Designing a minibinder for a bacterial SMI1/KNR4 family protein

Target sequence: MKANLRKLVEIGSHHLGPDGARFPEDIVHMAGALHKELEELLALKNGFFVFESALHIFPLGPASEGYDLGPWNSNDLWRAEYGDMAVGSLFFAEDIFGEQFCLREGRVWRFDPETGEYERVATNLEGWARRILQNYEEETGYPLAHAWQETHGRLPLRERLLPKMPFVLGGEYNVENLYAQDAVKGMKSRAYLARQIRDLPDGAQIQFEITDD

Starting binder sequence: MLLKAVALFLARVKELLREHGVSARVLMEFGKDEDGYRYVILDFEFPNGSTATVLFRSTDADGREVEVELVSADDPELAEIMEEAVREVRERL

Predicted structure:
């Protein structure tokens, strides 16, 4: 029994996409060895938010609002901007900052939009759900999602909180360094940063200031 | 995981430096070592002329294993700040 996946579904929002949606063959192929697990999750609830928008599971479309899984993984929105860094991955969920969770190489990984780096998260979706539930504040960015929405109102469904100063360049994890932006535009702008960092020669240097104010 | 560790360290060290009223100039160096593993070096220069150096290294090909080390610091109070941030990042690695 997949108790942690069922728990995420139970505490999640209303579903975002239609019941009974069928996975297109290209999505099944991209999802790879874990495709049946993703199909089962979306059959329980087809796309939803958890933790006051801090976690977003993409619906298989068409979605009435927001972005859906198919277009999200096409080359038409943001994926092409990452080039080879995004190849081999099906992106199925994201945290408050738009860091992606994806199926890749038969496992669940986290994808950092600022750098194109992958971090192994779990061997399957049940393990991923367990990790999320055990440490949702750090895994989703919930404290900042909550704090930002307390002062700015509810985050629109297609938006994420982006750093004004990129985290990889020393940007702070606080409300003052965050702004709401369309999820696709947010991925595109950070893809540019990721490409710049990737293309740096060995020994390349970046200089910046830490202020005392 | 390498660049995430760097980001977490920078966020923490900024908090600590602000608590002490200290600014810094940071030089961030990216590269690969002789074995092909990625690294980042942070060189801090403080207004009093002191310096500190922190090294982040990937220790596996997948980038899941990262080591962080305070390589040098010539001001004891600033060294304590750097060590605290290093410890906190290590706990998350």
């Amino acid at each position: 029994m997949k108790a942690n996946l069922r728990k995420l579904v139970e505490i999640g929002s209303h579903h975002l996409g239609p019941d009974g949606a069928r996975f297109p063959e290209d999505i099944v192929h991209m999802a790879g060895a874990l495709h049946k697990e993703l199909e089962e999750l979306l059959a329980l609830k087809n796309g939803f938010f958890v933790f006051e928008s801090a976690l977003h599971i993409f619906p298989l479309g068409p979605a009435s609002e927001g972005y859906d899984l198919g277009p999200w993984n096409s080359n038409d929105l943001w994926r092409a901007e990452y080039g080879d860094m995004a190849v081999g991955s099906l992106f199925f969920a994201e945290d408050i900052f738009g860091e992606q969770f994806c199926l890749r190489e038969g496992r669940v990984w986290r994808f950092d939009p600022e750098t194109g780096e992958y971090e192994r998260v779990a061997t399957n979706l049940e393990g991923w759900a367990r990790r999320i539930l055990q440490n949702y504040e750090e895994e989703t960015g919930y404290p900042l999602a909550h704090a930002w929405q307390e002062t700015h109102g509810r985050l629109p469904l297609r938006e994420r909180l982006l750093p004004k100063m990129p985290f990889v360049l020393g940007g702070e994890y606080n409300v003052e360094n965050l702004y709401a932006q369309d999820a696709v535009k947010g991925m595109k702008s950070r893809a540019y940063l990721a490409r710049q960092i990737r293309d740096l020669p060995d020994g390349a240097q970046i200089q910046f200031e830490i202020t005392d104010d | 995981m390498l660049l995430k560790a760097v980001a977490l360290f920078l966020a923490r060290v900024k908090e600590l430096l602000r608590e002490h009223g200290v600014s810094a100039r940071v030089l961030m160096e990216f590269g690969k070592d002789e074995d092909g593993y990625r690294y980042v070096i942070l060189d801090f220069e403080f207004p009093n002329g002191s310096t500190a150096t922190v090294l982040f290294r990937s220790t596996d090909a997948d980038g899941r294993e990262v080591e962080v080390e305070l390589v040098s610091a010539d001001d004891p109070e600033l060294a304590e700040i750097m060590e605290e941030a290093v410890r906190e990042v290590r706990e998350r690695l």

The binder's first helix lies across target residues E99, T115 to E119 and F167 to Y173, while its first strand pairs with the target strand running from G203 to I210. The binder has 93 residues, and every residue named below with a higher number belongs to the target. Nothing here is measured in a lab: all structures and outcomes are computed. Each candidate is made from, and compared with, the best design so far, called the parent.

1. The first candidate is R25->T/V26->N, in strand 1. R25 rests on Q207 and E209, while V26 pairs its backbone with F208 and packs against F208 and I210. How should it rank against the parent?

Result: Below it in predicted binding. T25 adds a hydrogen bond to E209, and N26 keeps the backbone pairing but loses I210. A polar amide may suit this hydrophobic patch poorly, though neither mutation is tested alone.

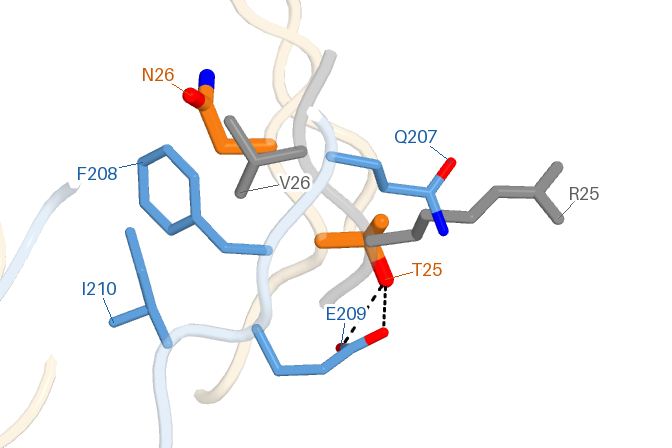
R25->T/V26->N beside target Q207 to I210, with old side chains gray, new ones orange and target residues blue. Dashes in these pictures mark polar contacts in a single prediction; only those that persist from model to model count as bonds in the text.

2. At the binder's N-terminus, M1 makes a backbone hydrogen bond to E117 and leans on E119. Rate M1->F: helps, hurts or neutral?

Result: It is predicted to help, and becomes the parent. F1 makes the same contacts, so they do not explain the gain. A rigid ring may simply sit better against the target strand.

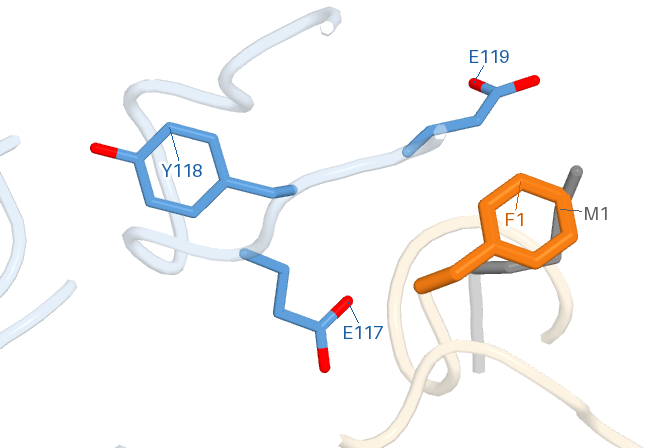
M1->F with target E117, Y118 and E119.

3. In L8->F/V13->A/F30->N/F44->Y, helix residue L8 has no steady target contact, and V13 and strand 2's F44 only graze I210. F30, in strand 1, packs against L200 and I206 and pairs with G203 and A204. Is binding lost?

Result: Yes, predicted binding falls sharply, and no reliable bound arrangement emerges. Losing the hydrophobic ring at position 30 is a plausible cause, but the other mutations could disturb the binder's fold.

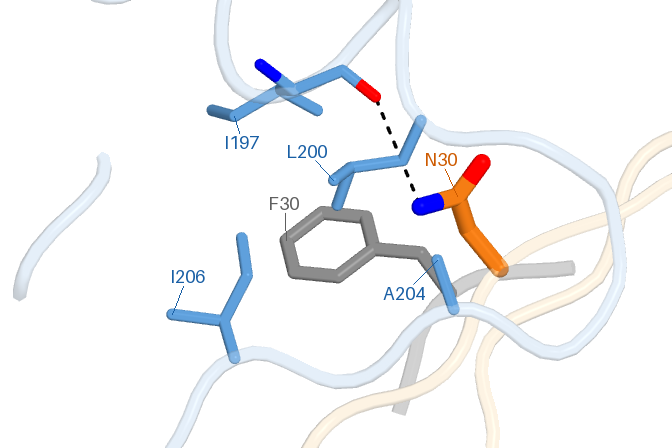
F30->N with target I197, L200, A204 and I206.

4. Next is K14->R/S23->G/L27->I/R64->D. Helix residue K14 hydrogen-bonds to the G170 backbone and touches E172 and I210. Loop residue S23 touches T211, and strand residue L27 meets Q205 and Q207. R64, in another loop, contacts E105 and W109 but lies near the like-charged R120. Would you keep this candidate or drop it?

Result: Keep it as the new parent; predicted binding improves. R14 adds a salt bridge to E172, and D64 forms one with R120, while G23 and I27 touch less than their predecessors. Better charge matching is the likely reason, though no mutation is isolated.

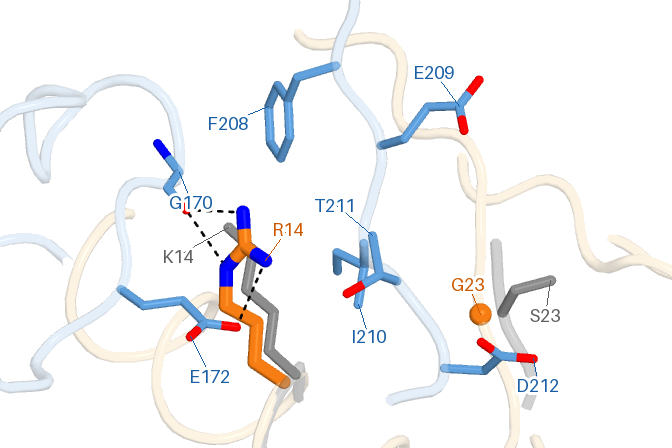
K14->R/S23->G with target G170, E172 and F208 to D212.

5. L2, at the start of helix 1, makes a backbone hydrogen bond to E117. Does L2->Y weaken or strengthen the association?

Result: It weakens it in the prediction. Y2 scarcely reaches E117, L3 loses V168, and R14 loses its salt bridge. The bulkier ring may shift how the helix sits.

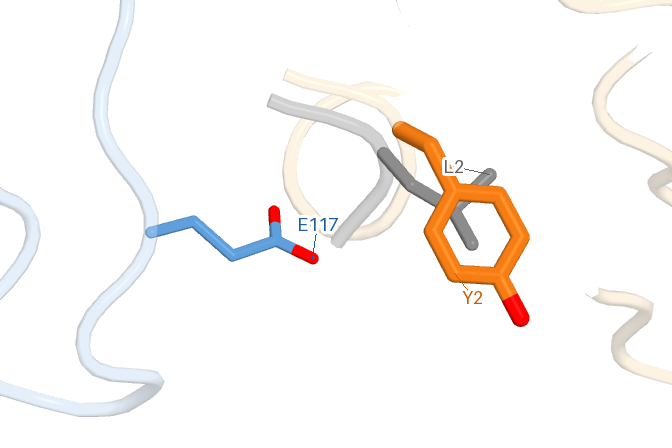
L2->Y with target E117.

6. F1->V/R38->E changes F1, which contacts E117 and E119, and strand 2's R38, which forms a salt bridge with E117. Where should it rank against the parent?

Result: Far below in predicted binding. V1 loses the backbone hydrogen bond and the E119 contact, and E38 puts a negative charge beside E117. Both probably loosen the hold on this acidic strand, in unknown shares.

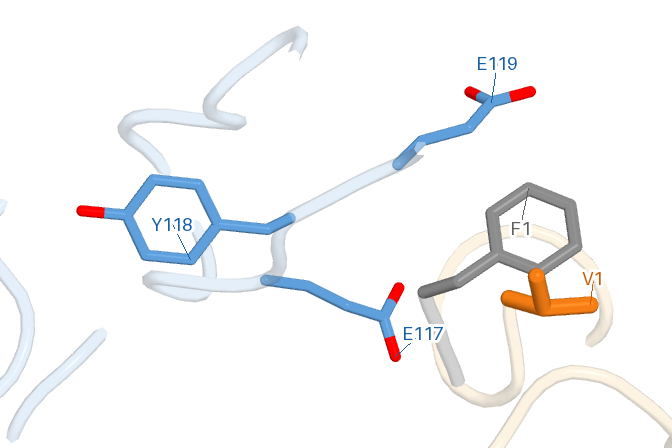
F1->V with target E117, Y118 and E119.

7. L3, in helix 1, nestles against T115, E117 and V168, and its backbone bonds to E117. Does L3->R help, hurt or do neither?

Result: It hurts predicted binding badly. R3 finds salt bridges with E99 and D112 and a hydrogen bond to Y173, but residues 1 to 3 lose their backbone bonds to E117. Reaching those new partners seems to unseat the helix tip.

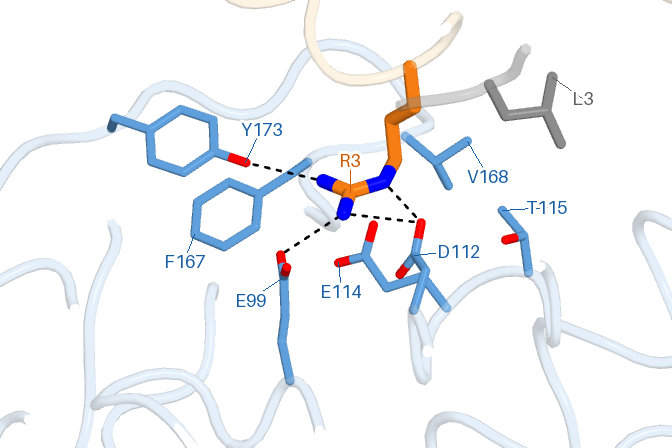
L3->R with target E99, D112, T115, V168 and Y173.

8. L3->A replaces that same leucine, which packs against T115, E117 and V168. Is binding lost?

Result: Yes, the computed decline is steep. A3 only brushes its neighbors, and farther along the helix A7 loses F167 and A11 loses Y173. Together with the arginine result, this suggests that a sizeable nonpolar side chain here seats the helix.

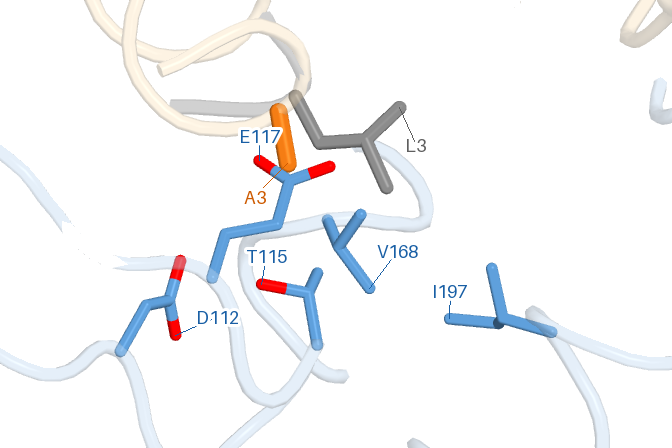
L3->A with target D112, T115, E117, V168 and I197.

9. Consider F1->I/L2->H/A11->I/R25->Q. F1 and L2 bond to E117 through their backbones, helix residue A11 touches Y173, and R25 rests on Q207. Keep it or drop it?

Result: Drop it; predicted binding suffers greatly. I11 adds contact with G170 and Q25 hydrogen-bonds to Q207, but I1 and H2 lose their bonds to E117, as does R38. Losses around E117 probably outweigh the gains.

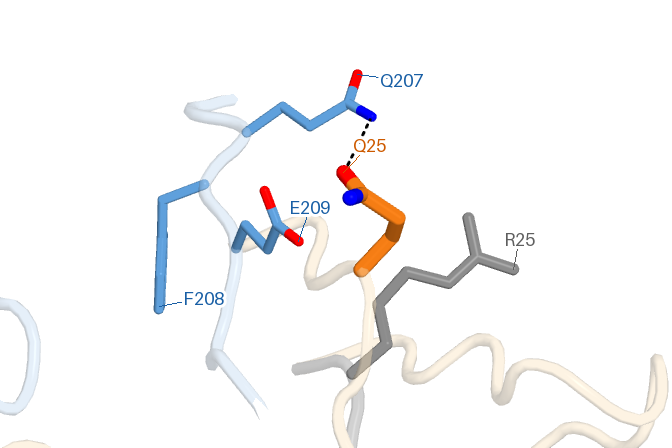
R25->Q with target Q207, F208 and E209.

10. In L3->V/L8->N/I27->A/K32->R, L3 again starts against T115, E117 and V168. L8 has no lasting contact, I27 touches Q205, and K32, late in strand 1, skims D202. Is the association weakened or strengthened?

Result: Greatly weakened, by prediction. V3 keeps T115 and V168 but loses E117, A27 draws back from Q205, and N8 and R32 add no contacts. As with alanine at position 3, the helix loses F167 and Y173, making the shorter valine a leading suspect.

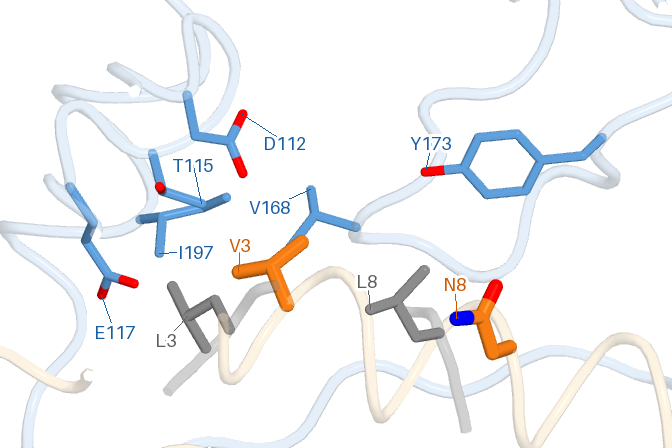
L3->V/L8->N with target T115, E117, V168 and Y173.

11. K4->I/A7->K alters helix 1. K4 forms a salt bridge with E99 and a backbone bond to E117, and lies near the positive R110. A7 touches F167. How should this candidate rank?

Result: Above the parent in predicted binding, so it takes over. I4 keeps the backbone bond and packs against D112, E117 and Y118. K7 forms salt bridges with D112 and E114 while lying along F167 and V168. The pair appears to move the positive charge to a better spot and add packing where it used to be.

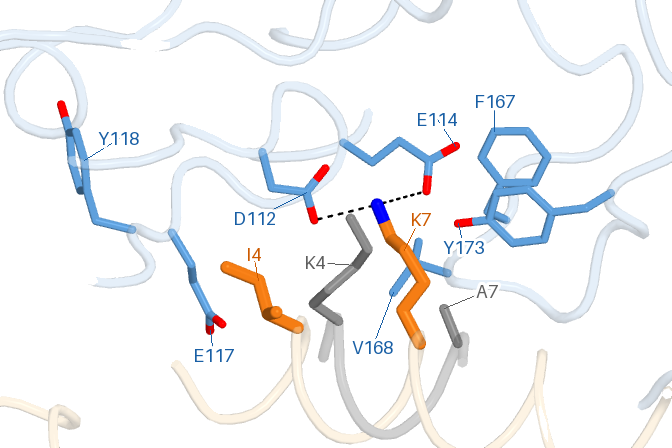
K4->I/A7->K with target D112, E114, E117, Y118, F167 and V168.

12. R18, late in helix 1, forms a salt bridge with E172 and touches D213, while loop residue V22 grazes T211 and D212. Rate R18->K/V22->I: helps, hurts or neutral?

Result: Roughly neutral in the prediction, and the parent stays. K18 keeps D213 but loses the salt bridge, and I22 remains peripheral. That bridge may be dispensable because R14 also pairs with E172.

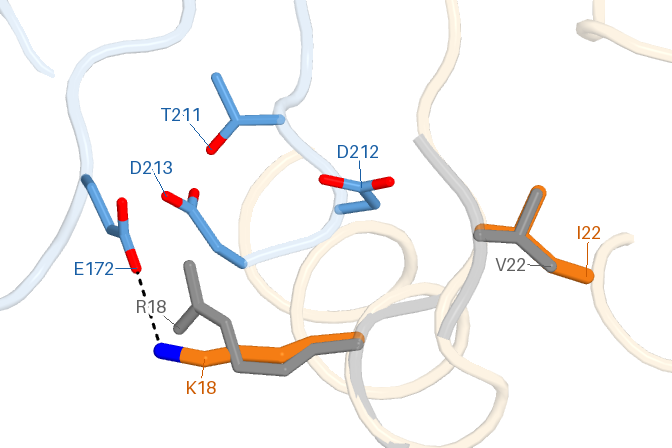
R18->K/V22->I with target E172 and T211 to D213.

13. F1->M/L3->F/I27->A/E29->Y spans helix and strand. F1 contacts E117 and E119, L3 contacts T115 and E117, I27 touches Q205, and E29 touches G203 and hydrogen-bonds to Q205. Is binding lost?

Result: Yes, predicted binding declines. F3 keeps leucine's contacts and adds V168 and I197, but A27 loosens from Q205 and Y29 loses the hydrogen bond. M1 also undoes an earlier gain, so the decline cannot be pinned on F3.

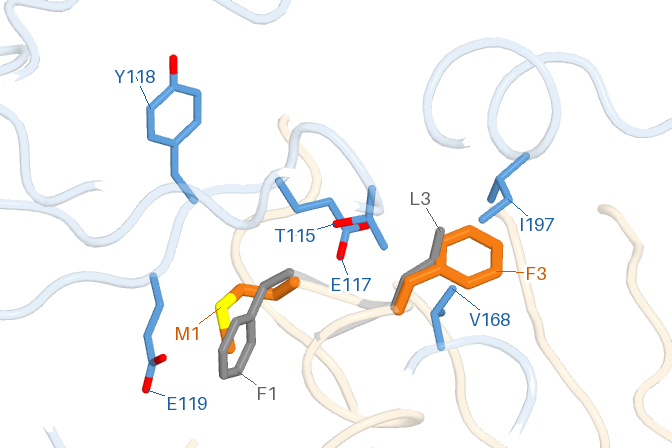
F1->M/L3->F with target T115, E117, E119, V168 and I197.

14. In F1->N/R25->S/V26->F/M28->Q, F1 contacts E117 and E119, and R25 rests on Q207. Strand residues V26 and M28 pair with F208 and I206 respectively, and both pack against F208. Would you keep it or drop it?

Result: Drop it; expected binding is much poorer. N1 loses E119, S25 loses Q207, and L10 loses F208. The backbone pairing survives, and Q28 adds a hydrogen bond to the V168 backbone. Crowding by F26 or the polarity of Q28 may spoil packing around F208, but the effects cannot be separated.

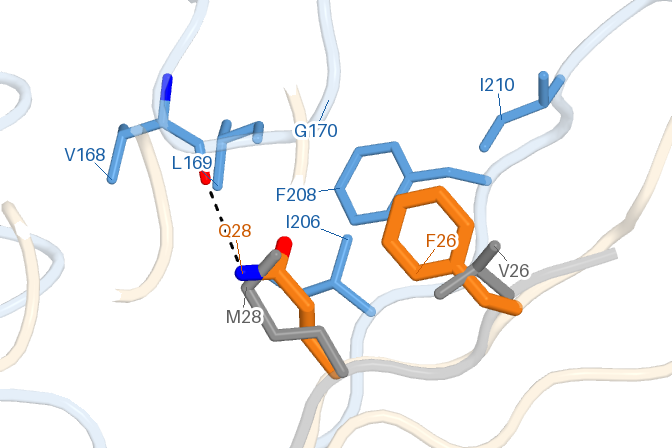
V26->F/M28->Q with target V168 to G170, I206, F208 and I210.

15. M28 pairs with I206 and lies against F208. Does M28->Y weaken or strengthen the association?

Result: The prediction is that it weakens it. Y28 keeps those contacts, packs against I206 and bonds to the V168 backbone, while R25 loses Q207. The contacts do not readily explain the decline. Tyrosine and glutamine both bring a polar group here, so the site may prefer a flexible, nonpolar residue.

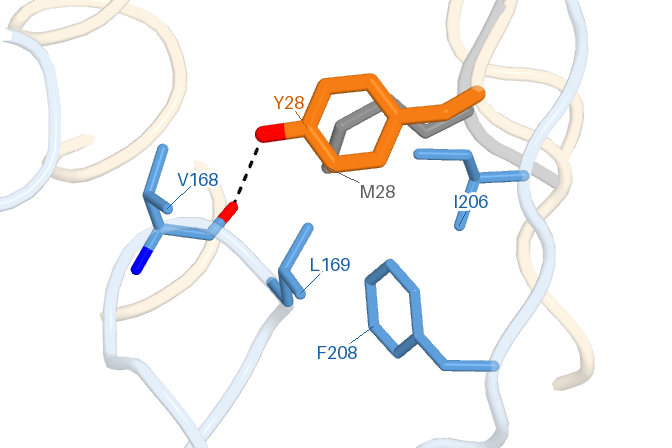
M28->Y with target V168, L169, I206 and F208.

16. K32, in strand 1, only skims D202. How should K32->T rank against the parent?

Result: About level in predicted binding, so the parent stays. T32 hydrogen-bonds to D202 through both backbone and side chain. At this edge of the site, such bonds may merely replace bonds to water.

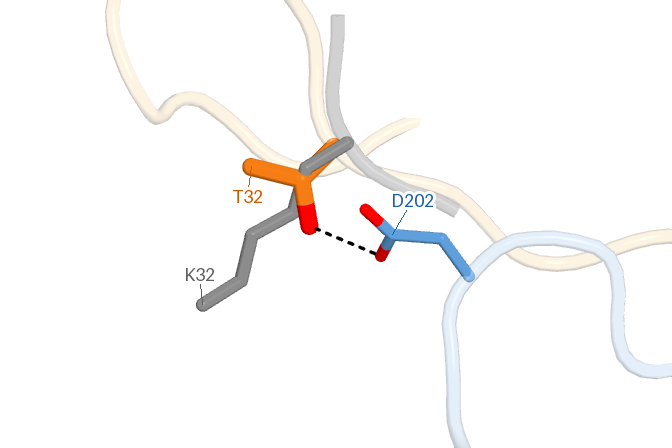
K32->T with target D202.

The best design is candidate 11, which carries M1->F/K4->I/A7->K/K14->R/S23->G/L27->I/R64->D. It is predicted to bind far better than the start, with a confidently modelled interface.

Final binder sequence: FLLIAVKLFLARVRELLREHGVGARVIMEFGKDEDGYRYVILDFEFPNGSTATVLFRSTDADGDEVEVELVSADDPELAEIMEEAVREVRERL

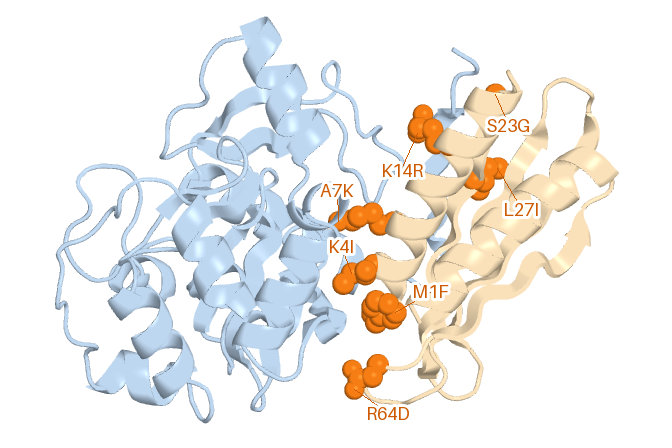
The final complex, with the target pale blue, the binder pale orange and side chains that differ from the start as orange spheres.

The predictions favor a binder that holds this target in two places. At the helix tip, residues 1 to 4 make backbone hydrogen bonds to E117, with R38 supplying a salt bridge. The best-supported choices are phenylalanine over methionine at position 1, leucine over tyrosine at 2, and leucine over alanine or arginine at 3. Along the target's C-terminal strand, A24, V26, M28 and F30 pair their backbones with the target, and the nonpolar side chains at 26, 28 and 30 cover I197, L200, I206, F208 and I210.

Between these anchors, the favored designs have isoleucine at 4, lysine at 7 facing D112 and E114, and arginine at 14 facing E172, though each arrives alongside other mutations. So does D64, whose salt bridge to R120 does not persist in the final model. Positions 18, 22 and 32 tolerate the changes tried. The predictions argue against a small or charged residue at 3 and, less directly, against an acid next to E117 or polar groups on the strand's hydrophobic face. Extra hydrogen bonds and salt bridges do not appear to make up for a disturbed anchor.